Client: My target is a YqcC-like domain-containing protein from Enterobacterales: MSEYAEVRQHLLRIEQQLDSLDLSQECAPDAQAFESQEPFCVDTMSPEQWLQWILLPRMFALIDSSAPLPRRFAIAPYFEMAFKERLLEVQPLIVLLQELDSMLNQEDAN

The starting minibinder has 87 residues: SNQILTPEQEALLEEAEAKGIAANKADGKDAELVDWRLKVVKPGLMFFKLFFEYKGEIYAFTALIVEGDIVASQRYTPEEIEEEGLN

This is the structural model for those sequences.
Amino acid sequence: MSEYAEVRQHLLRIEQQLDSLDLSQECAPDAQAFESQEPFCVDTMSPEQWLQWILLPRMFALIDSSAPLPRRFAIAPYFEMAFKERLLEVQPLIVLLQELDSMLNQEDAN
Amino acid sequence: SNQILTPEQEALLEEAEAKGIAANKADGKDAELVDWRLKVVKPGLMFFKLFFEYKGEIYAFTALIVEGDIVASQRYTPEEIEEEGLN
Repeated sequence: MSEYAEVRQHLLRIEQQLDSLDLSQECAPDAQAFESQEPFCVDTMSPEQWLQWILLPRMFALIDSSAPLPRRFAIAPYFEMAFKERLLEVQPLIVLLQELDSMLNQEDAN
Repeated sequence: SNQILTPEQEALLEEAEAKGIAANKADGKDAELVDWRLKVVKPGLMFFKLFFEYKGEIYAFTALIVEGDIVASQRYTPEEIEEEGLN
């Protein structure tokens, strides 16, 4: 399985978990939310909104166009912090994000 | 950057720089830090943007800090900086 195929499959699993955990939204945020110039849209979006409306669509578009995927990328701790009060419940999503970090970020452990 | 950092923020900058150096090195870029910026978005939420230079090109590394810990990061190539509008 190619790296693109492996990453695509993983992103689909993340999308499925967002839906099964009731973390996905049917309607996009207001257009102004997408105008953020801050990393991770921290000023206009929650972590789950950024994942659903920014990261996932961008990753799928990169895969579909055979463009380079982002490297040296780590986000799982952000979601662990955001969901600390329901961590056991959202663990399936957290695991998938940790795996995505590992797939895209290969040299972080000394 | 001319910003004055607290000791805690200075430690976080050093951590972010080490991570950015490692990320660039994994791509074969022994890049040198040439600028950085800190923005406090709200209490307990801030980020660094770090800019590194390698052979005349700029690479960026962002580090999101929540409650004193780096919880997210991303490296940007010169092409990604242009696409994302990072400056």

Where does it sit?

Consultant: Mostly on target loops, around Glu38 to Val42 and Arg72 to Ile75, and on a helical stretch including Pro77 and Tyr78. All structures and shifts in binding here are computed, not measured.

Client: True or false: p.Arg75Leu would boost the binder's affinity.

Consultant: True, predicted affinity goes up, making this the running best. On strand 4, leucine keeps arginine's packing and backbone hydrogen bond with target Arg72. That residue gains a salt bridge to binder Asp27 and a hydrogen bond to binder Ala26's backbone, while binder Leu45 meets target Val42. Removing a positive charge beside Arg72 plausibly helps.

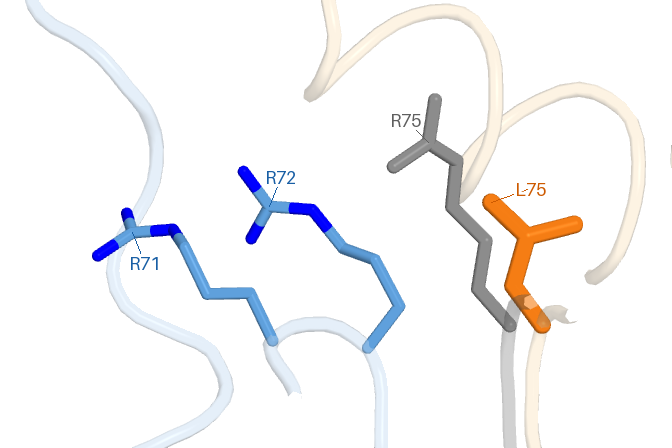
The p.Arg75Leu change, old side chain gray and new orange, with target Arg71 and Arg72 in blue. Here and below, any dashes link polar atoms that lie close in one sampled model; only those that persist from model to model count as bonds in the text.

Client: Is p.Phe47Tyr likely to strengthen binding?

Consultant: Yes, the prediction favors it, so it carries forward. On strand 2, tyrosine still lies against target Glu38 and Pro39 and adds a hydrogen bond to Glu38, presumably through its hydroxyl. That seems to outweigh losing its own contact with target Val42 and binder Lys49's with Pro39.

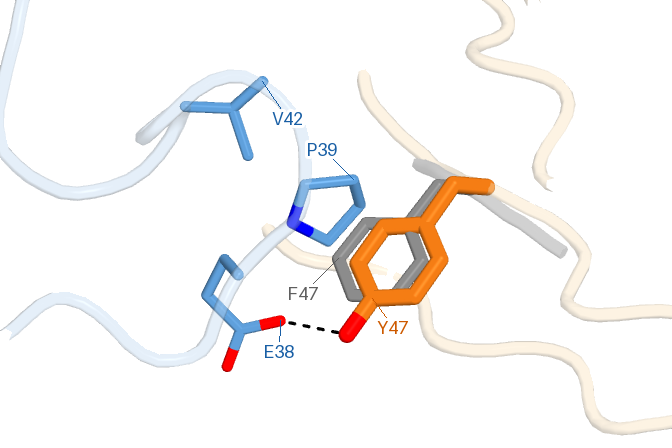
The p.Phe47Tyr change beside target Glu38, Pro39 and Val42.

Client: Does p.Leu75Ile weaken binding?

Consultant: Yes, it is predicted to, so leucine stays. Isoleucine still touches target Arg72 but loses the backbone hydrogen bond. Branching closer to the backbone may disturb that pairing.

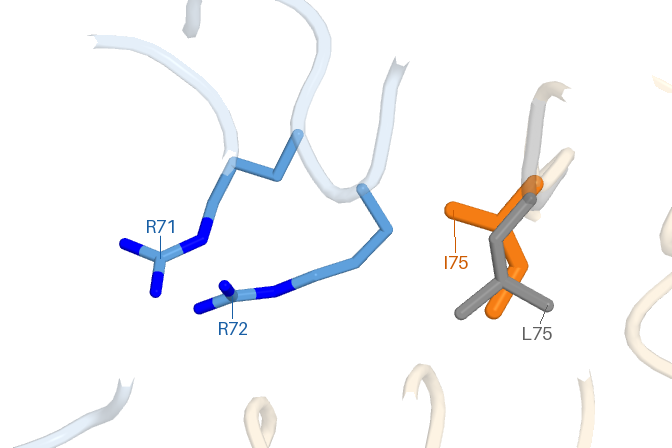
The p.Leu75Ile change beside target Arg71 and Arg72.

Client: Could you say whether the binder attaches better after p.Asp27Leu with p.Glu67Asp?

Consultant: No, as modelled it attaches less well. On helix 1, leucine trades the salt bridge to target Arg72 for packing, and binder Ala26 loses its hydrogen bond there. The shorter loop residue Asp67 loses the bridge to target Lys84. Either change could be responsible.

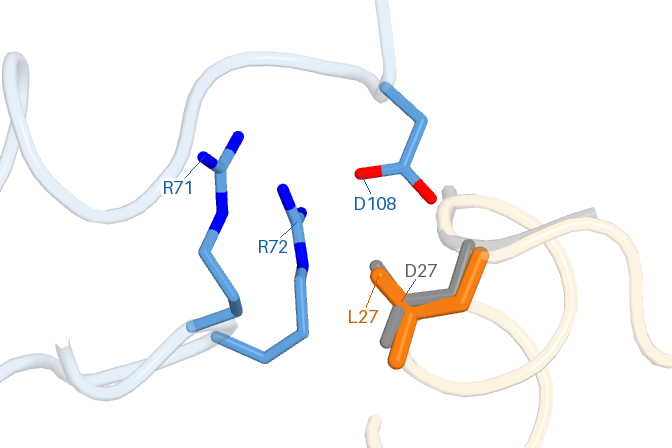
The p.Asp27Leu change beside target Arg71, Arg72 and Asp108.

Client: Explain what p.Ala23Arg does to binding.

Consultant: It impairs predicted binding. This helix 1 position keeps touching target Arg72 and adds a hydrogen bond to its backbone, but placing another positive charge nearby may cost more.

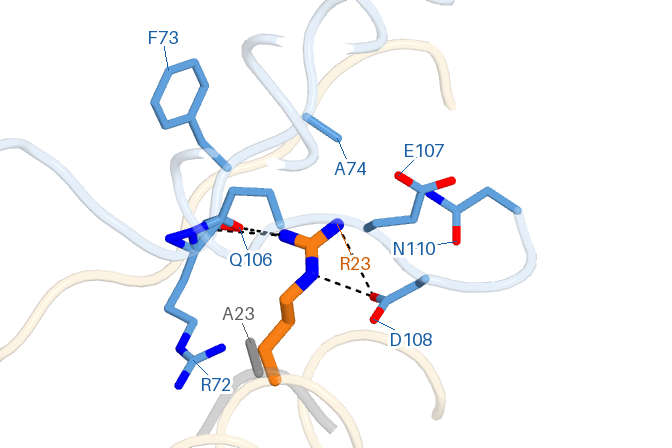
The p.Ala23Arg change near target Arg72, Phe73, Glu107 and Asp108.

Client: True or false: p.Ala72Leu with p.Gln74Ala would boost affinity.

Consultant: False; computed affinity drops sharply. On strand 4, leucine keeps alanine's contacts with target Phe40 and Ile75 and reaches Tyr78, while binder position 74 swaps target Phe73 for Phe40. Binder Val66 and Tyr47 lose packing against target Tyr78 and Glu38, respectively. Crowding is plausible, but this step cannot separate the changes.

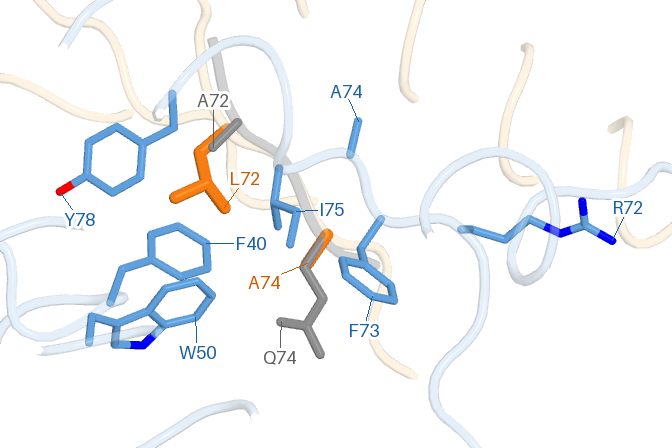
The p.Ala72Leu and p.Gln74Ala changes among target Phe40, Phe73, Ile75 and Tyr78.

Client: Is p.Tyr54His with p.Ser73His likely to strengthen binding?

Consultant: No, the pair is predicted to be neutral and is not kept. Position 54, on strand 2, has no lasting target contact either way. On strand 4, histidine retains serine's backbone hydrogen bond to target Ala74 and adds packing without evident benefit.

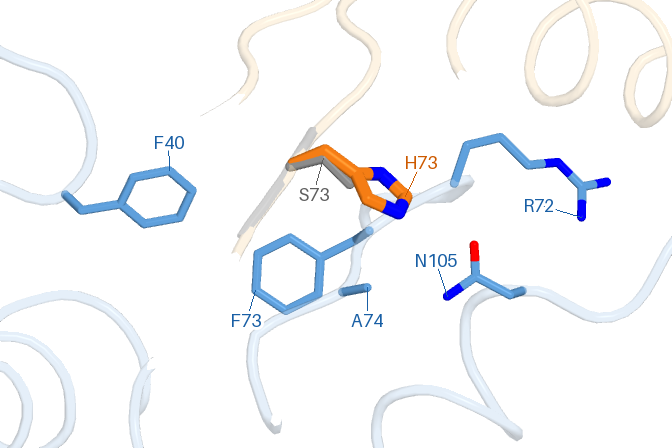
The p.Ser73His change near target Phe73 and Ala74.

Client: Does p.Ala22His with p.Asp27Tyr weaken binding?

Consultant: Yes, according to the prediction. Binder position 22, previously clear of the target on helix 1, now grazes target Arg72. Tyrosine rests against target Arg71 and hydrogen-bonds to its backbone, but surrenders the Arg72 salt bridge, a likely cost.

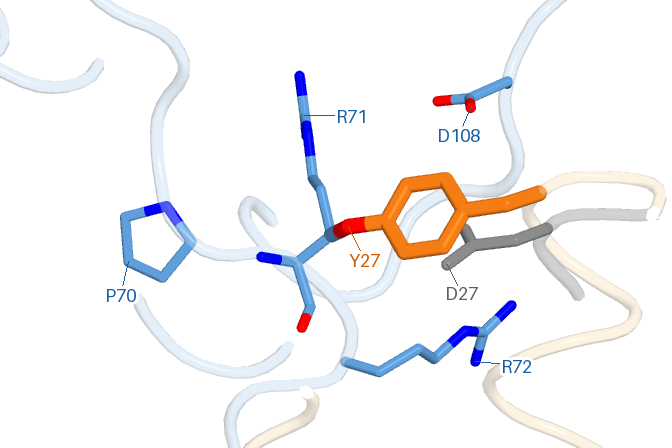
The p.Asp27Tyr change beside target Pro70, Arg71 and Arg72.

Client: Does the binder attach better after p.Leu45Thr with p.Asp69Lys?

Consultant: Yes, it is expected to, and both join the running best. On strand 2, the smaller threonine maintains contact with target Val42. On strand 4, lysine settles against target Met81, which aspartate only brushed; its longer hydrocarbon stem may suit methionine. Binder Glu67 also gains Met81, and binder Val41 meets target Val42 and Asp43. Neither change earns sole credit.

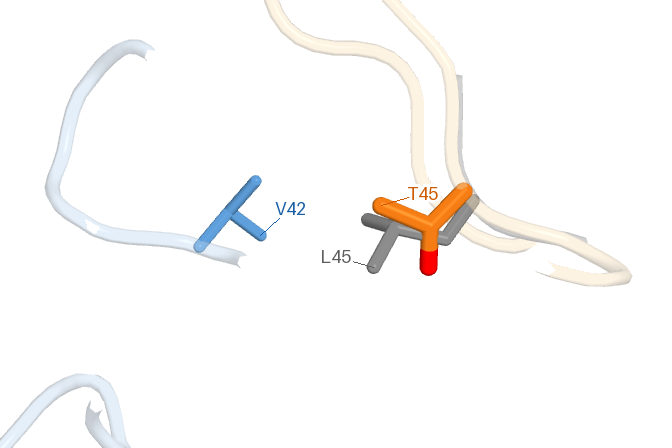
The p.Leu45Thr change beside target Val42.

Client: Explain what p.Ala26Arg with p.Asp27Lys does.

Consultant: It greatly impairs modelled binding. Lysine forms a salt bridge with target Asp108, but the bridge to target Arg72 disappears, and the new arginine puts positive charge beside Arg72. Helix 1 probably now repels a residue it attracted.

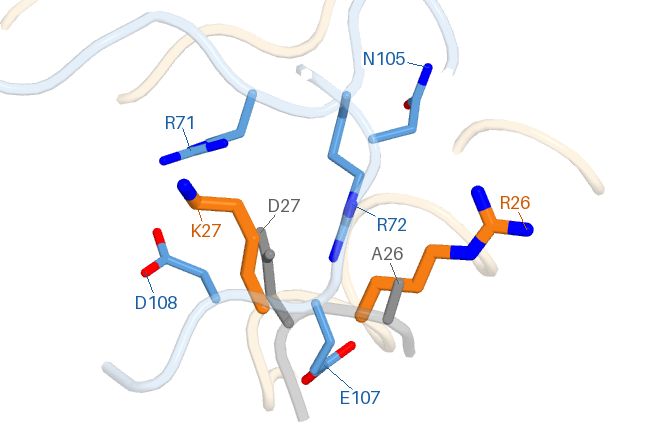
The p.Ala26Arg and p.Asp27Lys changes near target Arg72 and Asp108.

Client: True or false: p.Leu64Tyr with p.Val66Leu would boost affinity.

Consultant: False; predicted affinity falls steeply. Both sit on strand 3. Tyrosine keeps target Phe40 and Tyr78 but exchanges Val42 for Pro39, while binder position 66 touches target Tyr78 as well as Met81. Binder Tyr47 loses its hydrogen bond to target Glu38, suggesting that the added bulk distorts the fit.

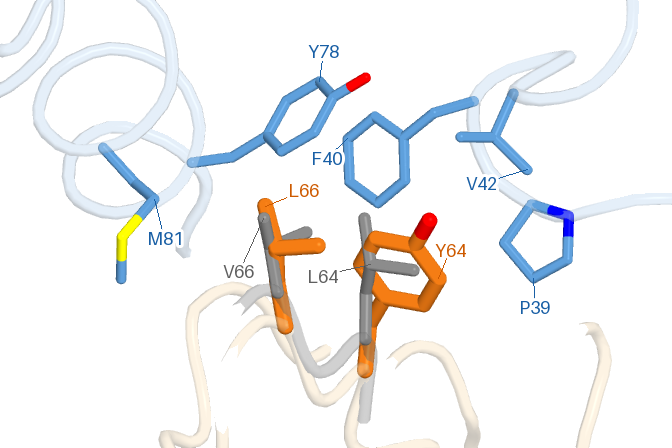
The p.Leu64Tyr and p.Val66Leu changes among target Pro39, Phe40, Val42, Tyr78 and Met81.

Client: Is p.Pro43Lys likely to strengthen binding?

Consultant: No, it looks neutral in the prediction, so proline stays. Neither residue in this binder loop makes steady contact with the target.

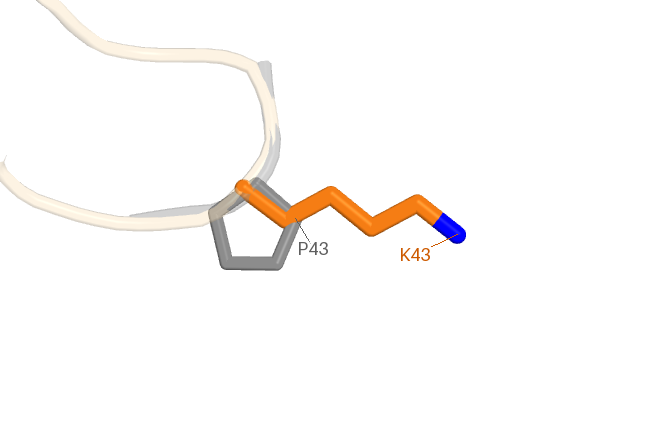
The p.Pro43Lys change, with no target residue near enough to draw.

Client: Does p.Asp27Gln with p.Gln74Val weaken binding?

Consultant: Yes, computed binding weakens. The new glutamine touches target Arg71 and Arg72 but, being uncharged, cannot form the salt bridge, and binder Ala26 loses its hydrogen bond to Arg72. Valine preserves contact with target Phe73, so position 27 is the likelier cause, though not isolated.

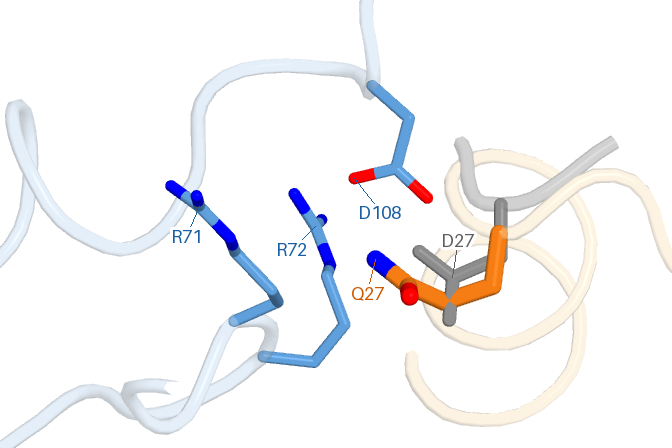
The p.Asp27Gln change beside target Arg71, Arg72 and Asp108.

Client: Could you say whether p.Leu75Phe makes the binder attach better?

Consultant: No, it is predicted to attach less well. Phenylalanine touches target Arg72 without leucine's backbone hydrogen bond, and binder Asp27 loses its packing and salt bridge there. The ring may displace the arginine.

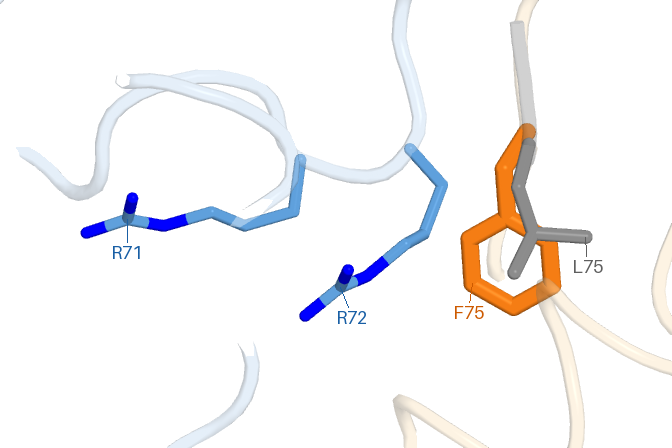
The p.Leu75Phe change beside target Arg71 and Arg72.

Client: Explain what p.Ala23Asp does.

Consultant: It leaves predicted binding about level, so alanine remains. Aspartate rests against target Arg72 as alanine does, gaining no salt bridge despite its charge.

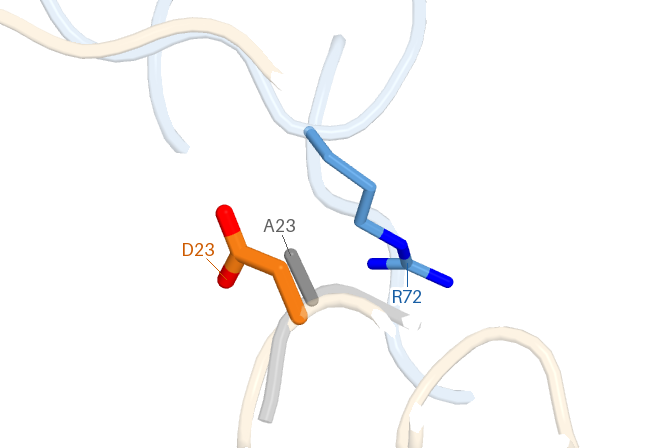
The p.Ala23Asp change beside target Arg72.

Client: True or false: p.Val71Phe would boost affinity.

Consultant: False; modelled affinity is far lower. This strand 4 position still contacts target Pro77, Tyr78 and Met81, with its backbone bond to Tyr78 intact. However, binder Glu67 and Lys69 both lose Met81, and Glu67's bridge to target Lys84 breaks. The larger ring probably pushes these neighbors away.

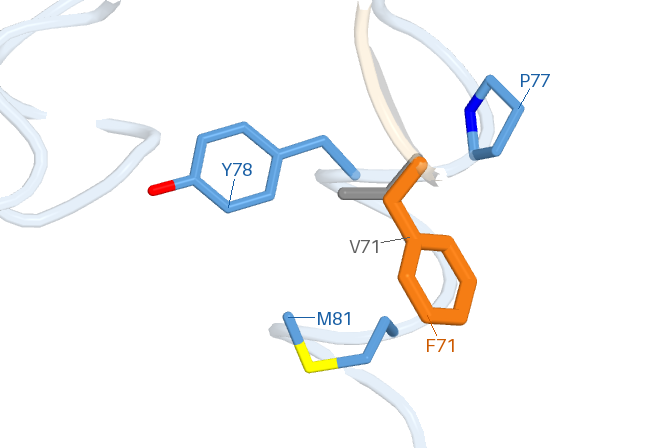
The p.Val71Phe change against target Pro77, Tyr78 and Met81.

Client: Is p.Leu64Pro with p.Val66Glu likely to strengthen binding?

Consultant: No, it is expected to weaken it severely. Proline holds only target Phe40, losing Val42 and Tyr78. Glutamate merely skims target Tyr78 and valine's former partner Met81, and binder Ala72 loses target Ile75. Proline tends to disrupt strands and charge suits greasy surfaces poorly, so both may contribute.

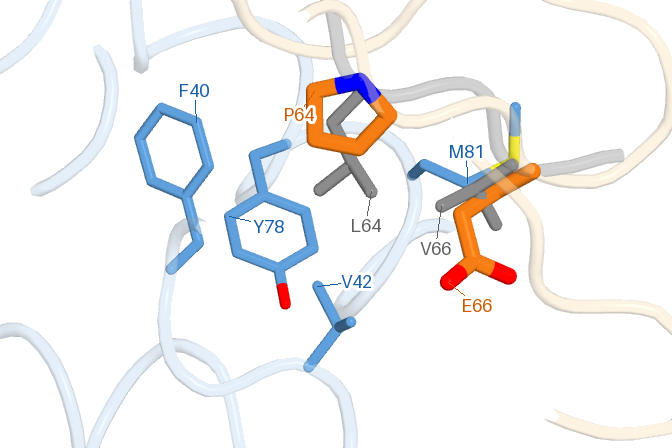
The p.Leu64Pro and p.Val66Glu changes among target Phe40, Val42, Tyr78 and Met81.

Client: Does p.Ala23Tyr weaken binding?

Consultant: No, predicted binding looks unaffected, and alanine stays. Tyrosine keeps contact with target Arg72 and reaches Asn105. Since this bulk is tolerated, arginine's penalty here more likely reflects charge.

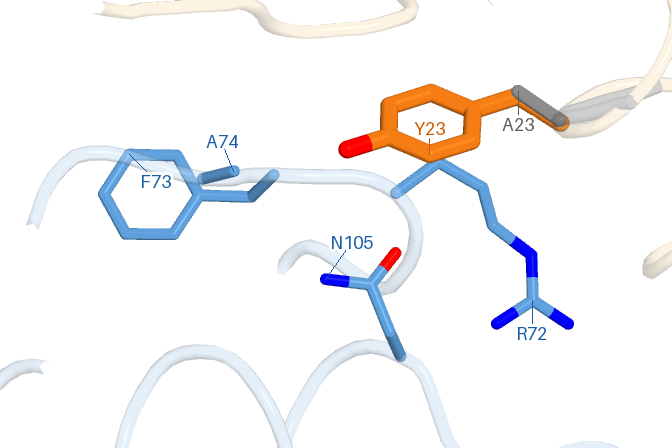
The p.Ala23Tyr change near target Arg72 and Asn105.

Client: Which design comes out best overall?

Consultant: The one carrying p.Arg75Leu, p.Phe47Tyr, p.Leu45Thr and p.Asp69Lys, predicted to bind far better than the start, with a confidently modelled interface: SNQILTPEQEALLEEAEAKGIAANKADGKDAELVDWRLKVVKPGTMYFKLFFEYKGEIYAFTALIVEGKIVASQLYTPEEIEEEGLN

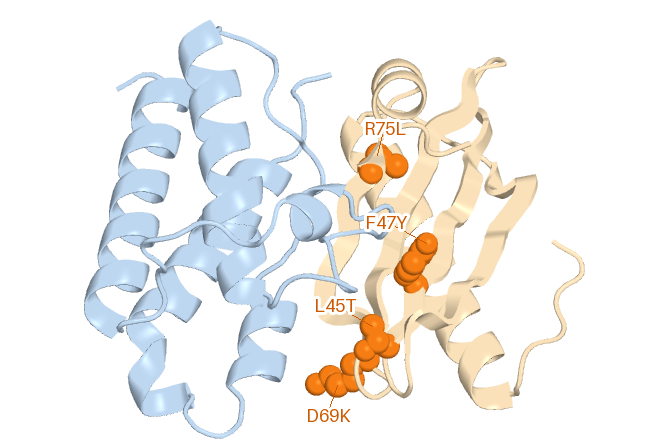
The final complex, target pale blue and binder pale orange, with side chains differing from the start as orange spheres.

Client: What does this target want from a binder?

Consultant: The predictions favor a strand whose Val71, Ser73 and Leu75 pair with the backbone of target Tyr78, Ala74 and Arg72. Modest hydrophobic side chains, binder Leu64, Val66, Val71 and Ala72, cover the target patch of Phe40, Ile75, Tyr78 and Met81. Around them, binder Asp27 and Glu67 supply acids for target Arg72 and Lys84, and binder Tyr47 offers target Glu38 a hydrogen bond. Binder Thr45 and Lys69 are favored as a pair.

They disfavor positive charge near target Arg72, isoleucine or phenylalanine at binder position 75, and phenylalanine at 71. Paired changes also argue, less directly, against replacing Asp27 or bringing bulk, proline or charge into the hydrophobic center.